Designing a nanobody against EthD

The target is the ethyl tert-butyl ether degradation protein EthD from Pseudomonadota: MFIRCAFFQGNVKPGMEDAFNRYIRDNLVPLWTRFPGAQEVRVLRQVESDVADPHFGMVLSVRYPSREAIEIALASEVRMKSKEVSKDMIAMFDGTVFHTVFSADEYALPTD

The starting binder is a nanobody of 112 residues: EVQLVESGGGLVQAGGSLRLSCVASGIGASLDDMAWYRQPPGNERDWVATIYGRVTAYADSVKGRFTVSRDNAKNTLYLQMNSLEPEDTATYYCWDIDLDIWGQGTLVTVSS

In silico complex, binder last:
């Protein structure tokens, strides 16, 4: 399986944390969860790190069954709408955004 | 340093065809993640088509009539528009999604 992440390296602008979180919940999550082929959407917030740099104000993680599914999602209209709506989120953020695709193996936990 | 220049617009009768071109120039130009948008007179920009890698997607209003393609040897993105309708009248823009760069647009007018 494959996971595409958007890494928001930096910080939410001072005093904008609540507005940033509300904007994501109300305007972006409804779009991200409609990406074609998406199997799981996670919005991750850094709570601690053992290094000072990099700091991630947010990580968006979307799981897909294949790399082709990622390509279909990225060509989709809903992805285009999310780019437009994201401008207001990015305006509340000091930093950069980059994307990485991981191949992932998943392992069941022992039951006994 | 990267520039996008659209061309091929003009006046055409309903039912006609046009091919738009978007020429990319400059260091770092790529055609891997590109879109066409259009702005009808007095309205907002609307998504028309996206090409990501080998995958293409189209707005419902243009499916079956419009085809996006690219020629990497010429650094050119194309939009073939067939069976044009008066509702297709707009300024057409190409967008390099990775670089977040827009062209200046080319006007298409479809007369009845």
């Amino acid at each position: 399986m494959f996971i595409r992440c958007a890494f928001f390296q930096g910080n939410v602008k001072p005093g904008m944390e609540d507005a940033f979180n509300r904007y994501i919940r109300d305007n972006l999550v409804p779009l991200w969860t409609r990406f074609p082929g998406a199997q799981e959407v996670r919005v991750l917030r850094q709570v601690e790190s053992d290094v000072a740099d990099p700091h991630f104000g947010m990580v968006l993680s979307v799981r897909y069954p294949s790399r082709e599914a990622i390509e279909i999602a990225l060509a989709s209209e809903v992805r285009m709408k999310s780019k437009e709506v994201s401008k207001d989120m990015i305006a509340m953020f000091d930093g950069t955004v980059f994307h990485t695709v991981f191949s992932a193996d998943e392992y069941a936990l022992p039951t006994d | 340093e990267v520039q996008l220049v659209e061309s091929g617009g003009g006046l055409v009768q309903a039912g006609g065809s046009l091919r738009l071109s978007c020429v990319a120039s400059g260091i770092g130009a790529s055609l891997d993640d590109m879109a066409w948008y259009r702005q009808p007179p007095g309205n907002e920009r609307d998504w028309v088509a996206t090409i990501y890698g080998r995958v293409t997607a189209y707005a419902d209003s243009v499916k079956g009539r419009f085809t996006v393609s690219r020629d990497n040897a010429k650094n050119t993105l194309y939009l073939q528009m067939n069976s044009l309708e008066p509702e297709d009248t707009a300024t057409y823009y190409c967008w390099d999604i990775d670089l977040d760069i827009w062209g200046q647009g080319t006007l298409v007018t479809v007369s009845s």

The site is a helical stretch of the target from R67 to K87, where nonpolar I72, L74, A75 and M80 lie among charged residues. Numbering is sequential along each chain, with no antibody scheme. The binder's CDR1 loop offers D33 to target R79, while its CDR2 residues T50, Y52, V55 and A57 gather around target A75. Framework W47 and CDR3 residue I97 both meet target M80. All swaps are in the binder, and all structures and binding changes are computed predictions rather than observations.

Mutant Y52V is predicted to behave much like the starting design, so the swap is not kept. Valine touches target E71, L74 and A75, just as tyrosine does, which suggests that this CDR2 position can manage without an aromatic ring.

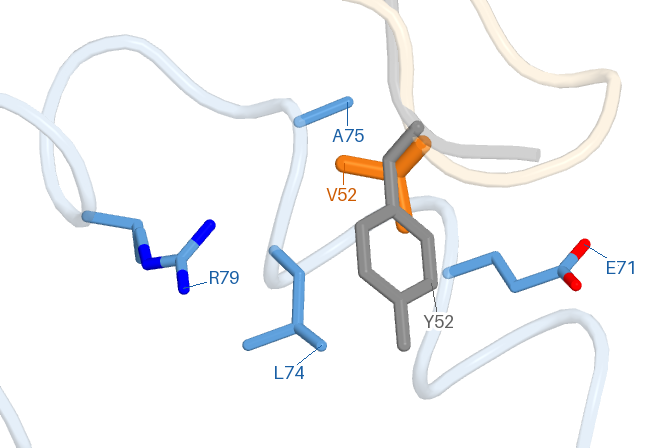
Y52V beside target E71, L74, A75 and R79, with the old side chain gray, the new one orange and the target blue. Dashes in these pictures mark polar contacts in a single prediction; the text follows the consensus of the predictions, so the two can differ.

Under Y52V+V55L, the interface is expected to become far weaker. Binder V55 normally rests against target E71, I72 and A75, but this mutant cannot be placed reliably. Since Y52V alone is tolerated, the longer leucine is the likely problem, at least alongside V52.

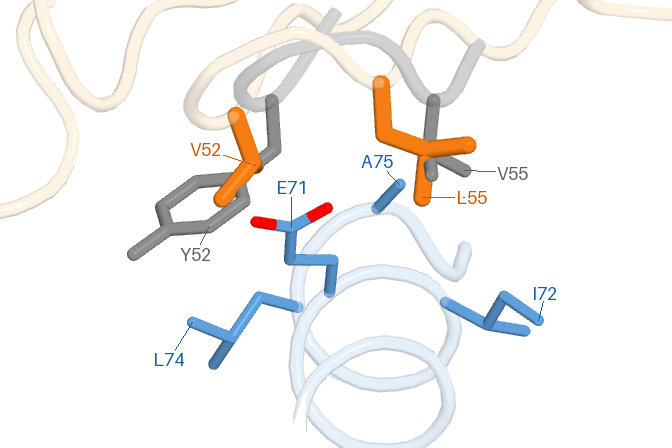
Y52V+V55L with target E71, I72, L74 and A75.

With Y52A+W95L, predicted binding goes down sharply. Alanine removes most of the side chain that meets target E71, L74 and A75, and leucine shrinks a CDR3 tryptophan that grazes target M80 and K83. No dependable complex emerges, and either loss of bulk could be responsible.

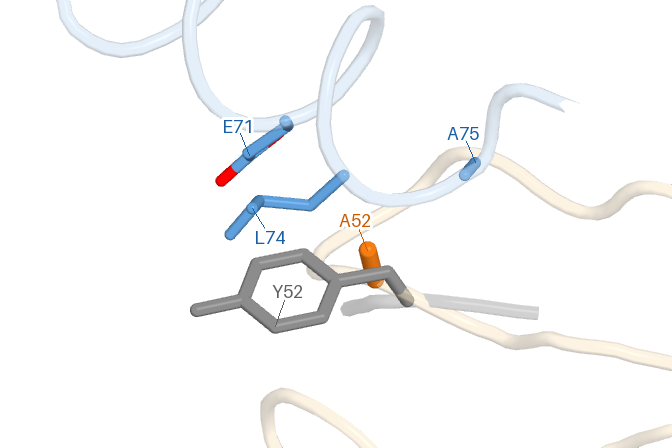
Y52A with target E71, L74 and A75.

The T50M+I97E mutant is predicted to bind far worse, and its position on the target is uncertain. Methionine needs more room than T50 takes beside target A75 and M80. Glutamate puts a charge where I97 touches target M80 and K83, and might suit the lysine but hardly the methionine.

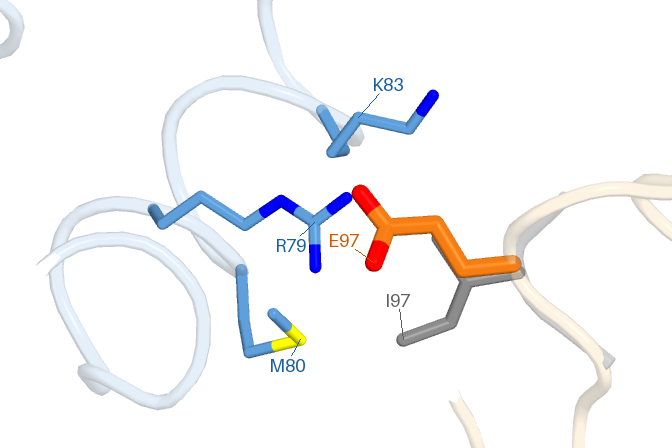
I97E laid onto the earlier design's pose, with target R79, M80 and K83.

Next is D33T, and modelled binding drops steeply. The aspartate forms a salt bridge with target R79, which neutral threonine cannot do. Losing it with nothing in exchange is a plausible cause, though there is no trustworthy structure to check.

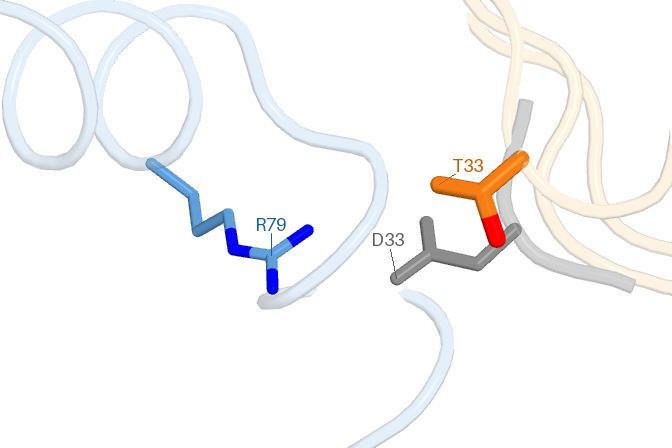
D33T with target R79.

The computed effect of D33F+I97V is to reduce binding greatly, leaving no settled arrangement. Phenylalanine gives up the charge that pairs with target R79, while valine trims the side chain lying against target M80 and K83. This mutant cannot separate the two effects.

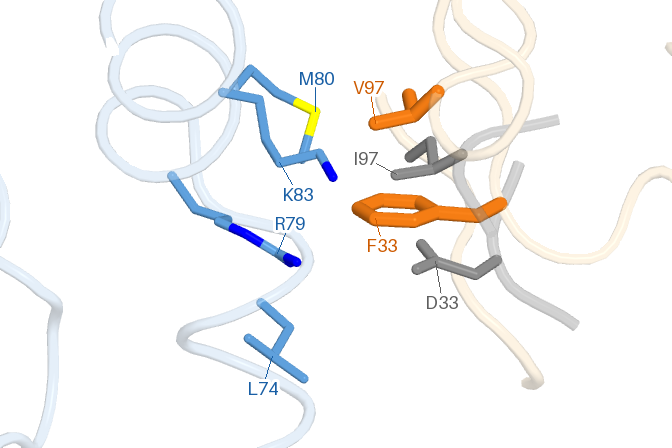
D33F+I97V with target L74, R79, M80 and K83.

Mutant Y52P behaves as a badly compromised binder in the prediction, and the tyrosine's contacts with target E71, L74 and A75 have no clear replacement. Because valine is tolerated here, proline's constrained backbone and missing amide hydrogen probably matter more than the lost aromatic ring.

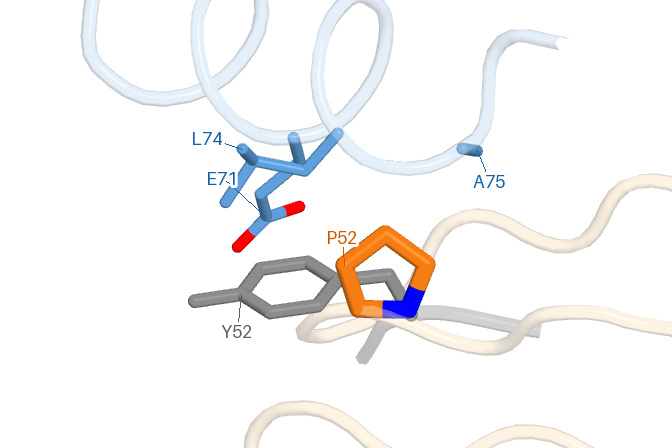
Y52P with target E71, L74 and A75.

Under T50D+A57G, the modelled interface becomes far weaker and poorly defined. Both original residues touch target A75, and T50 also meets target M80. Burying a carboxylate against this nonpolar patch may be costly, as may removing alanine's methyl group.

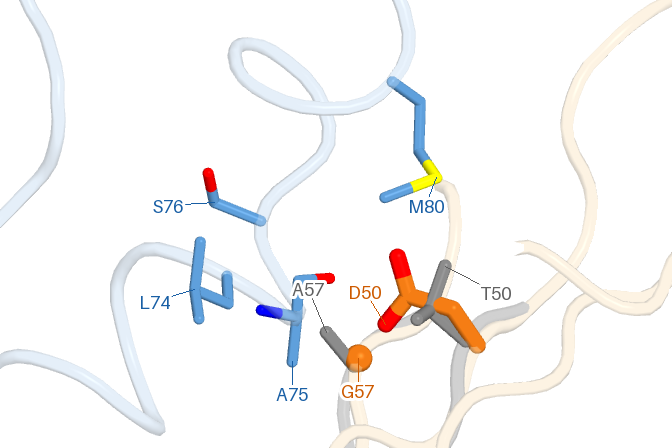
T50D+A57G laid onto the earlier design's pose, with target L74, A75, S76 and M80.

With D33E+Y52A, expected binding falls a long way, and no convincing complex forms. Glutamate keeps the charge that faces target R79 but holds it farther out, while alanine offers target E71, L74 and A75 little surface. Both mutants containing Y52A fare badly, yet neither isolates it.

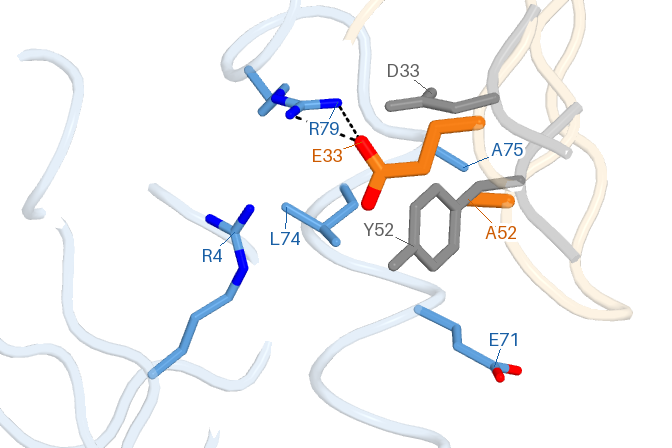
D33E+Y52A with target E71, L74, A75 and R79.

The A35M+Y52V mutant binds far worse in the model, with no reliable placement. Binder A35, in CDR1, only brushes target M80. As Y52V alone changes little, the likely trouble is that methionine overfills the space at position 35.

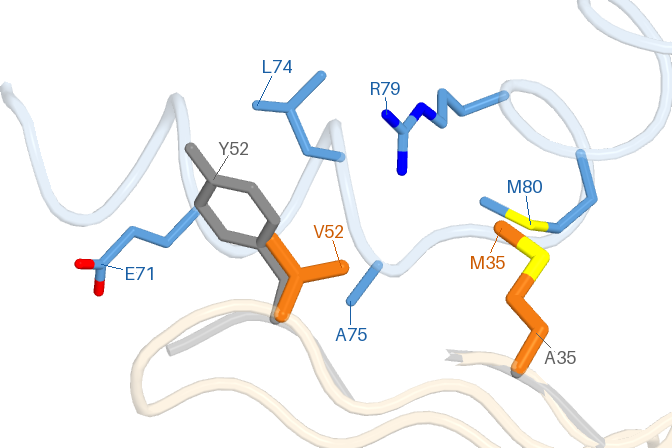
A35M+Y52V laid onto the earlier design's pose, with target E71, L74, A75 and M80.

Next is D33Y+L99K, and modelled binding rises, making this the best design so far. Y33 trades the salt bridge for hydrogen bonds to target R79 and the backbone of target L74, and its ring lies against target L74 and M80. Binder Y52 meanwhile loses touch with target A75. Position 99, in CDR3, has no lasting contact before or after. Tyrosine's mix of polar tip and nonpolar ring could explain the gain, but neither swap is tested alone.

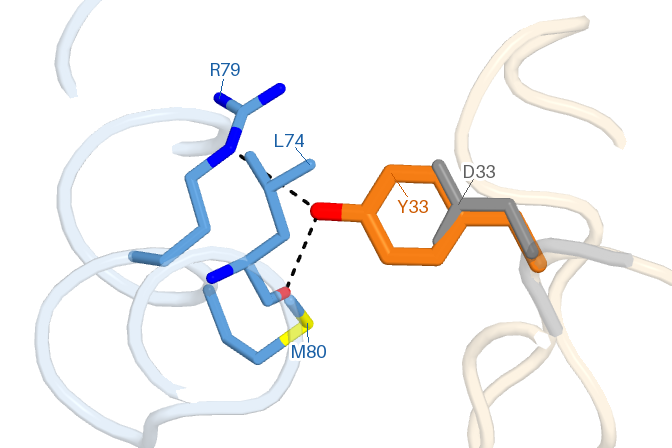
D33Y with target L74, R79 and M80.

Adding V55E+I97Y is predicted to reduce binding greatly, and leaves the binder's placement unclear. V55 lies against target E71 and I72, so glutamate there would face a like charge. Tyrosine may also be too bulky for the place I97 fills beside target M80 and K83.

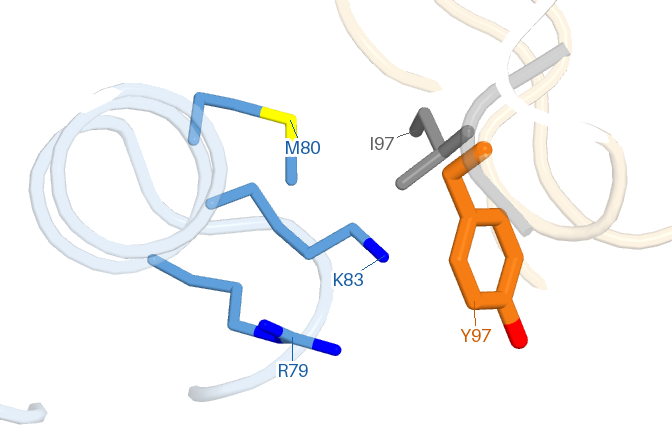
I97Y laid onto the earlier design's pose, with target R79, M80 and K83.

Mutant G53R behaves as an improved binder in the model, and the swap joins D33Y+L99K. Glycine at this CDR2 position has no regular partner, whereas arginine reaches target E71 to form a salt bridge. It also approaches the positive target R67, but any repulsion appears to be outweighed.

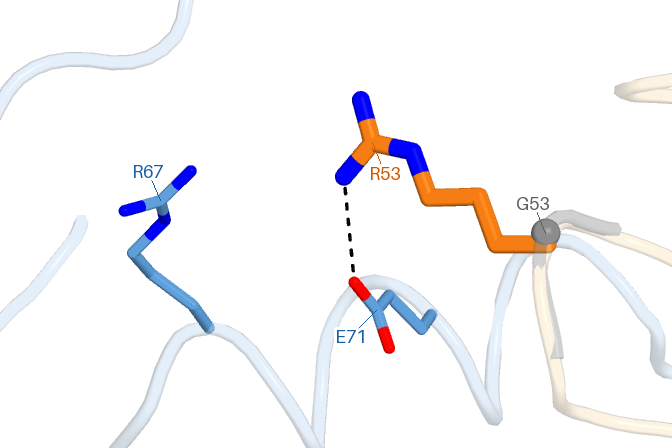
G53R with target R67 and E71.

Under Y33F+A35I, the interface is expected to become far weaker, with no well-defined complex. Phenylalanine lacks the hydroxyl that lets Y33 hydrogen-bond to target R79 and the L74 backbone. Isoleucine also adds bulk at position 35, near target M80, so the loss cannot be assigned to the hydroxyl alone.

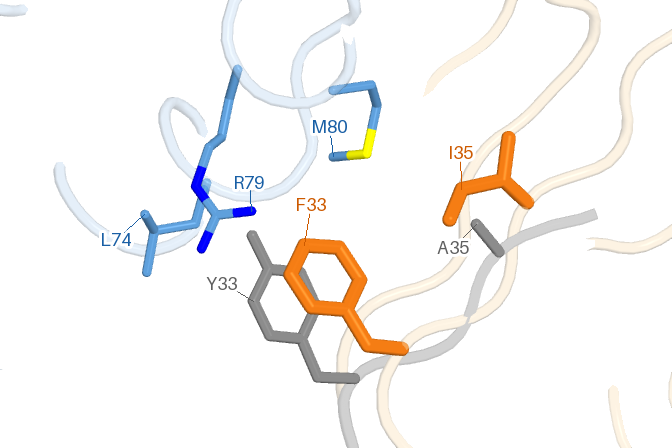
Y33F+A35I with target L74, R79 and M80.

With R54S+I97V, predicted binding goes up, and both swaps are carried forward. In CDR2, serine lightly touches target E71, where R54 had no consistent contact. V97 keeps isoleucine's contacts with target M80 and K83. These small changes do not clearly explain the gain, although they suggest that I97V was not the main trouble in D33F+I97V.

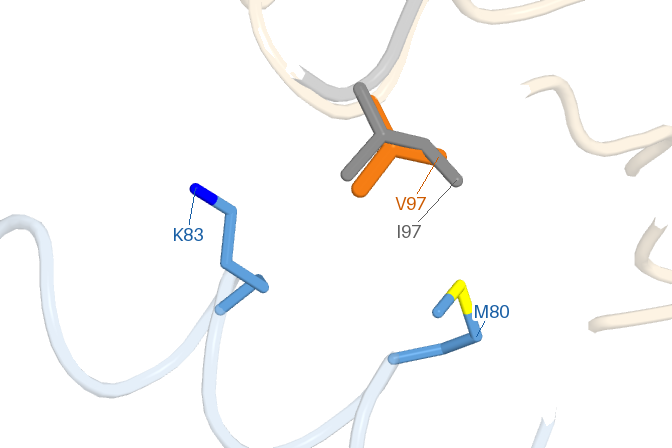
I97V with target M80 and K83.

The T50I+V55I mutant is predicted to bind far worse than the best design so far. T50 sits against target A75 and M80, and V55 against target E71, I72 and A75. Both swaps add nonpolar bulk, yet no credible complex results, which hints that space around target A75 is tight.

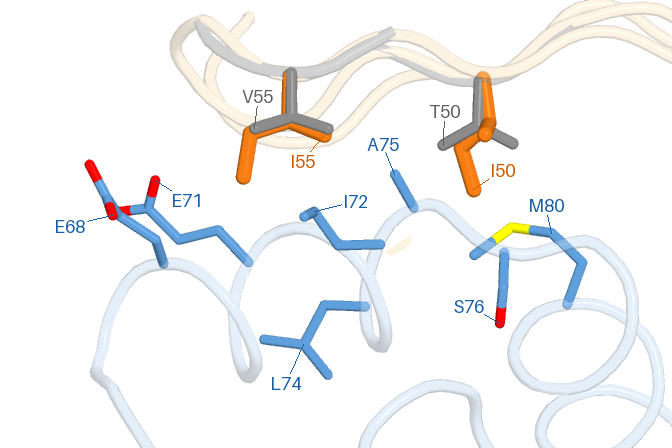
T50I+V55I laid onto the earlier design's pose, with target E71, I72, A75 and M80.

Next is Y33M+A35I, and computed binding drops steeply, with no dependable structure. Methionine might still cover target L74 and M80, but it cannot reproduce tyrosine's hydrogen bonds. A35I is again present, so crowding near target M80 is also a possible cause.

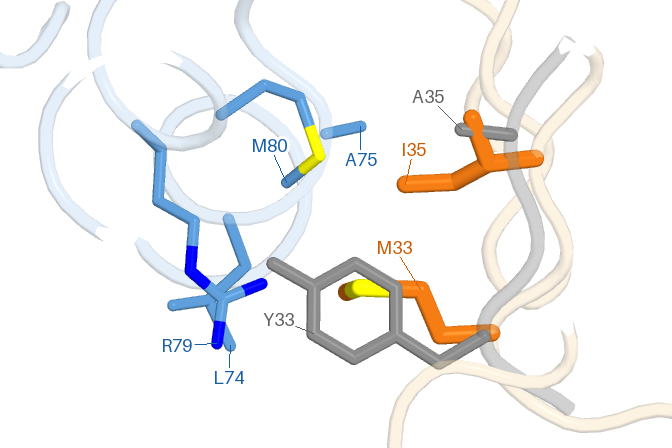
Y33M+A35I with target L74, A75, R79 and M80.

The predicted effect of Y52R is to reduce binding, so tyrosine stays. Arginine forms a salt bridge with target E71 and still touches target L74. Binder W95 gains contact with target M80, and binder R53 no longer lies close to target R67. However, binder V55 loses its hold on target I72 and A75, and that nonpolar packing may be worth more than the gains.

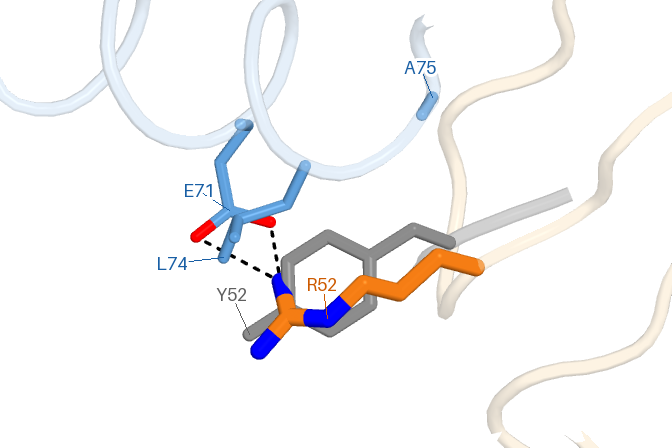
Y52R with target E71, L74 and A75.

Mutant R53K is predicted to be about equivalent to the best design so far, and is not kept. Lysine stays near target R67 but loses the salt bridge with target E71, while the backbone of binder V97 gains a hydrogen bond to target K83. These changes may offset each other, or the bridge itself may be dispensable.

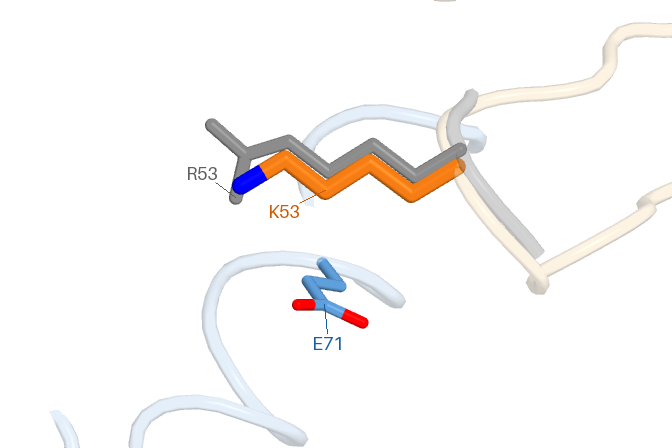
R53K with target E71.

The best design overall carries D33Y+G53R+R54S+I97V+L99K and is predicted to bind far better than the start, with a confidently modelled interface: EVQLVESGGGLVQAGGSLRLSCVASGIGASLDYMAWYRQPPGNERDWVATIYRSVTAYADSVKGRFTVSRDNAKNTLYLQMNSLEPEDTATYYCWDVDKDIWGQGTLVTVSS

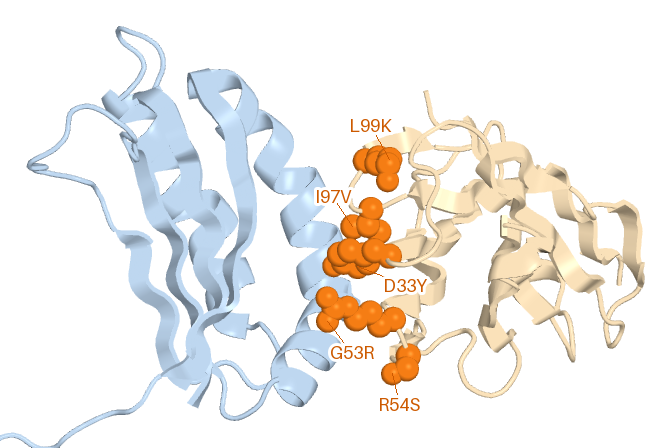
The final complex, with the target pale blue, the binder pale orange and the side chains that differ from the start as orange spheres.

Against this target, the predictions favor tyrosine at binder position 33, where one side chain covers target L74 and M80 and hydrogen-bonds to target R79 and the L74 backbone. They favor a long, positive side chain at position 53, near target E71. Position 52 accepts tyrosine or, in the starting design, valine. Compact residues suit the rest of the nonpolar patch, with binder T50, V55 and A57 around target A75, and binder A35 and V97 near target M80.

Unchanged binder residues complete the modelled interface: W47 lies against target E77 and M80, W95 meets target K83, Y37 hydrogen-bonds to target E84, and D100 forms a salt bridge with target K87. The predictions argue against threonine at position 33 and proline or arginine at 52. They also discourage extra bulk at 35, 50, 55 and 97 and negative charge at the last three, although that evidence comes only from paired swaps.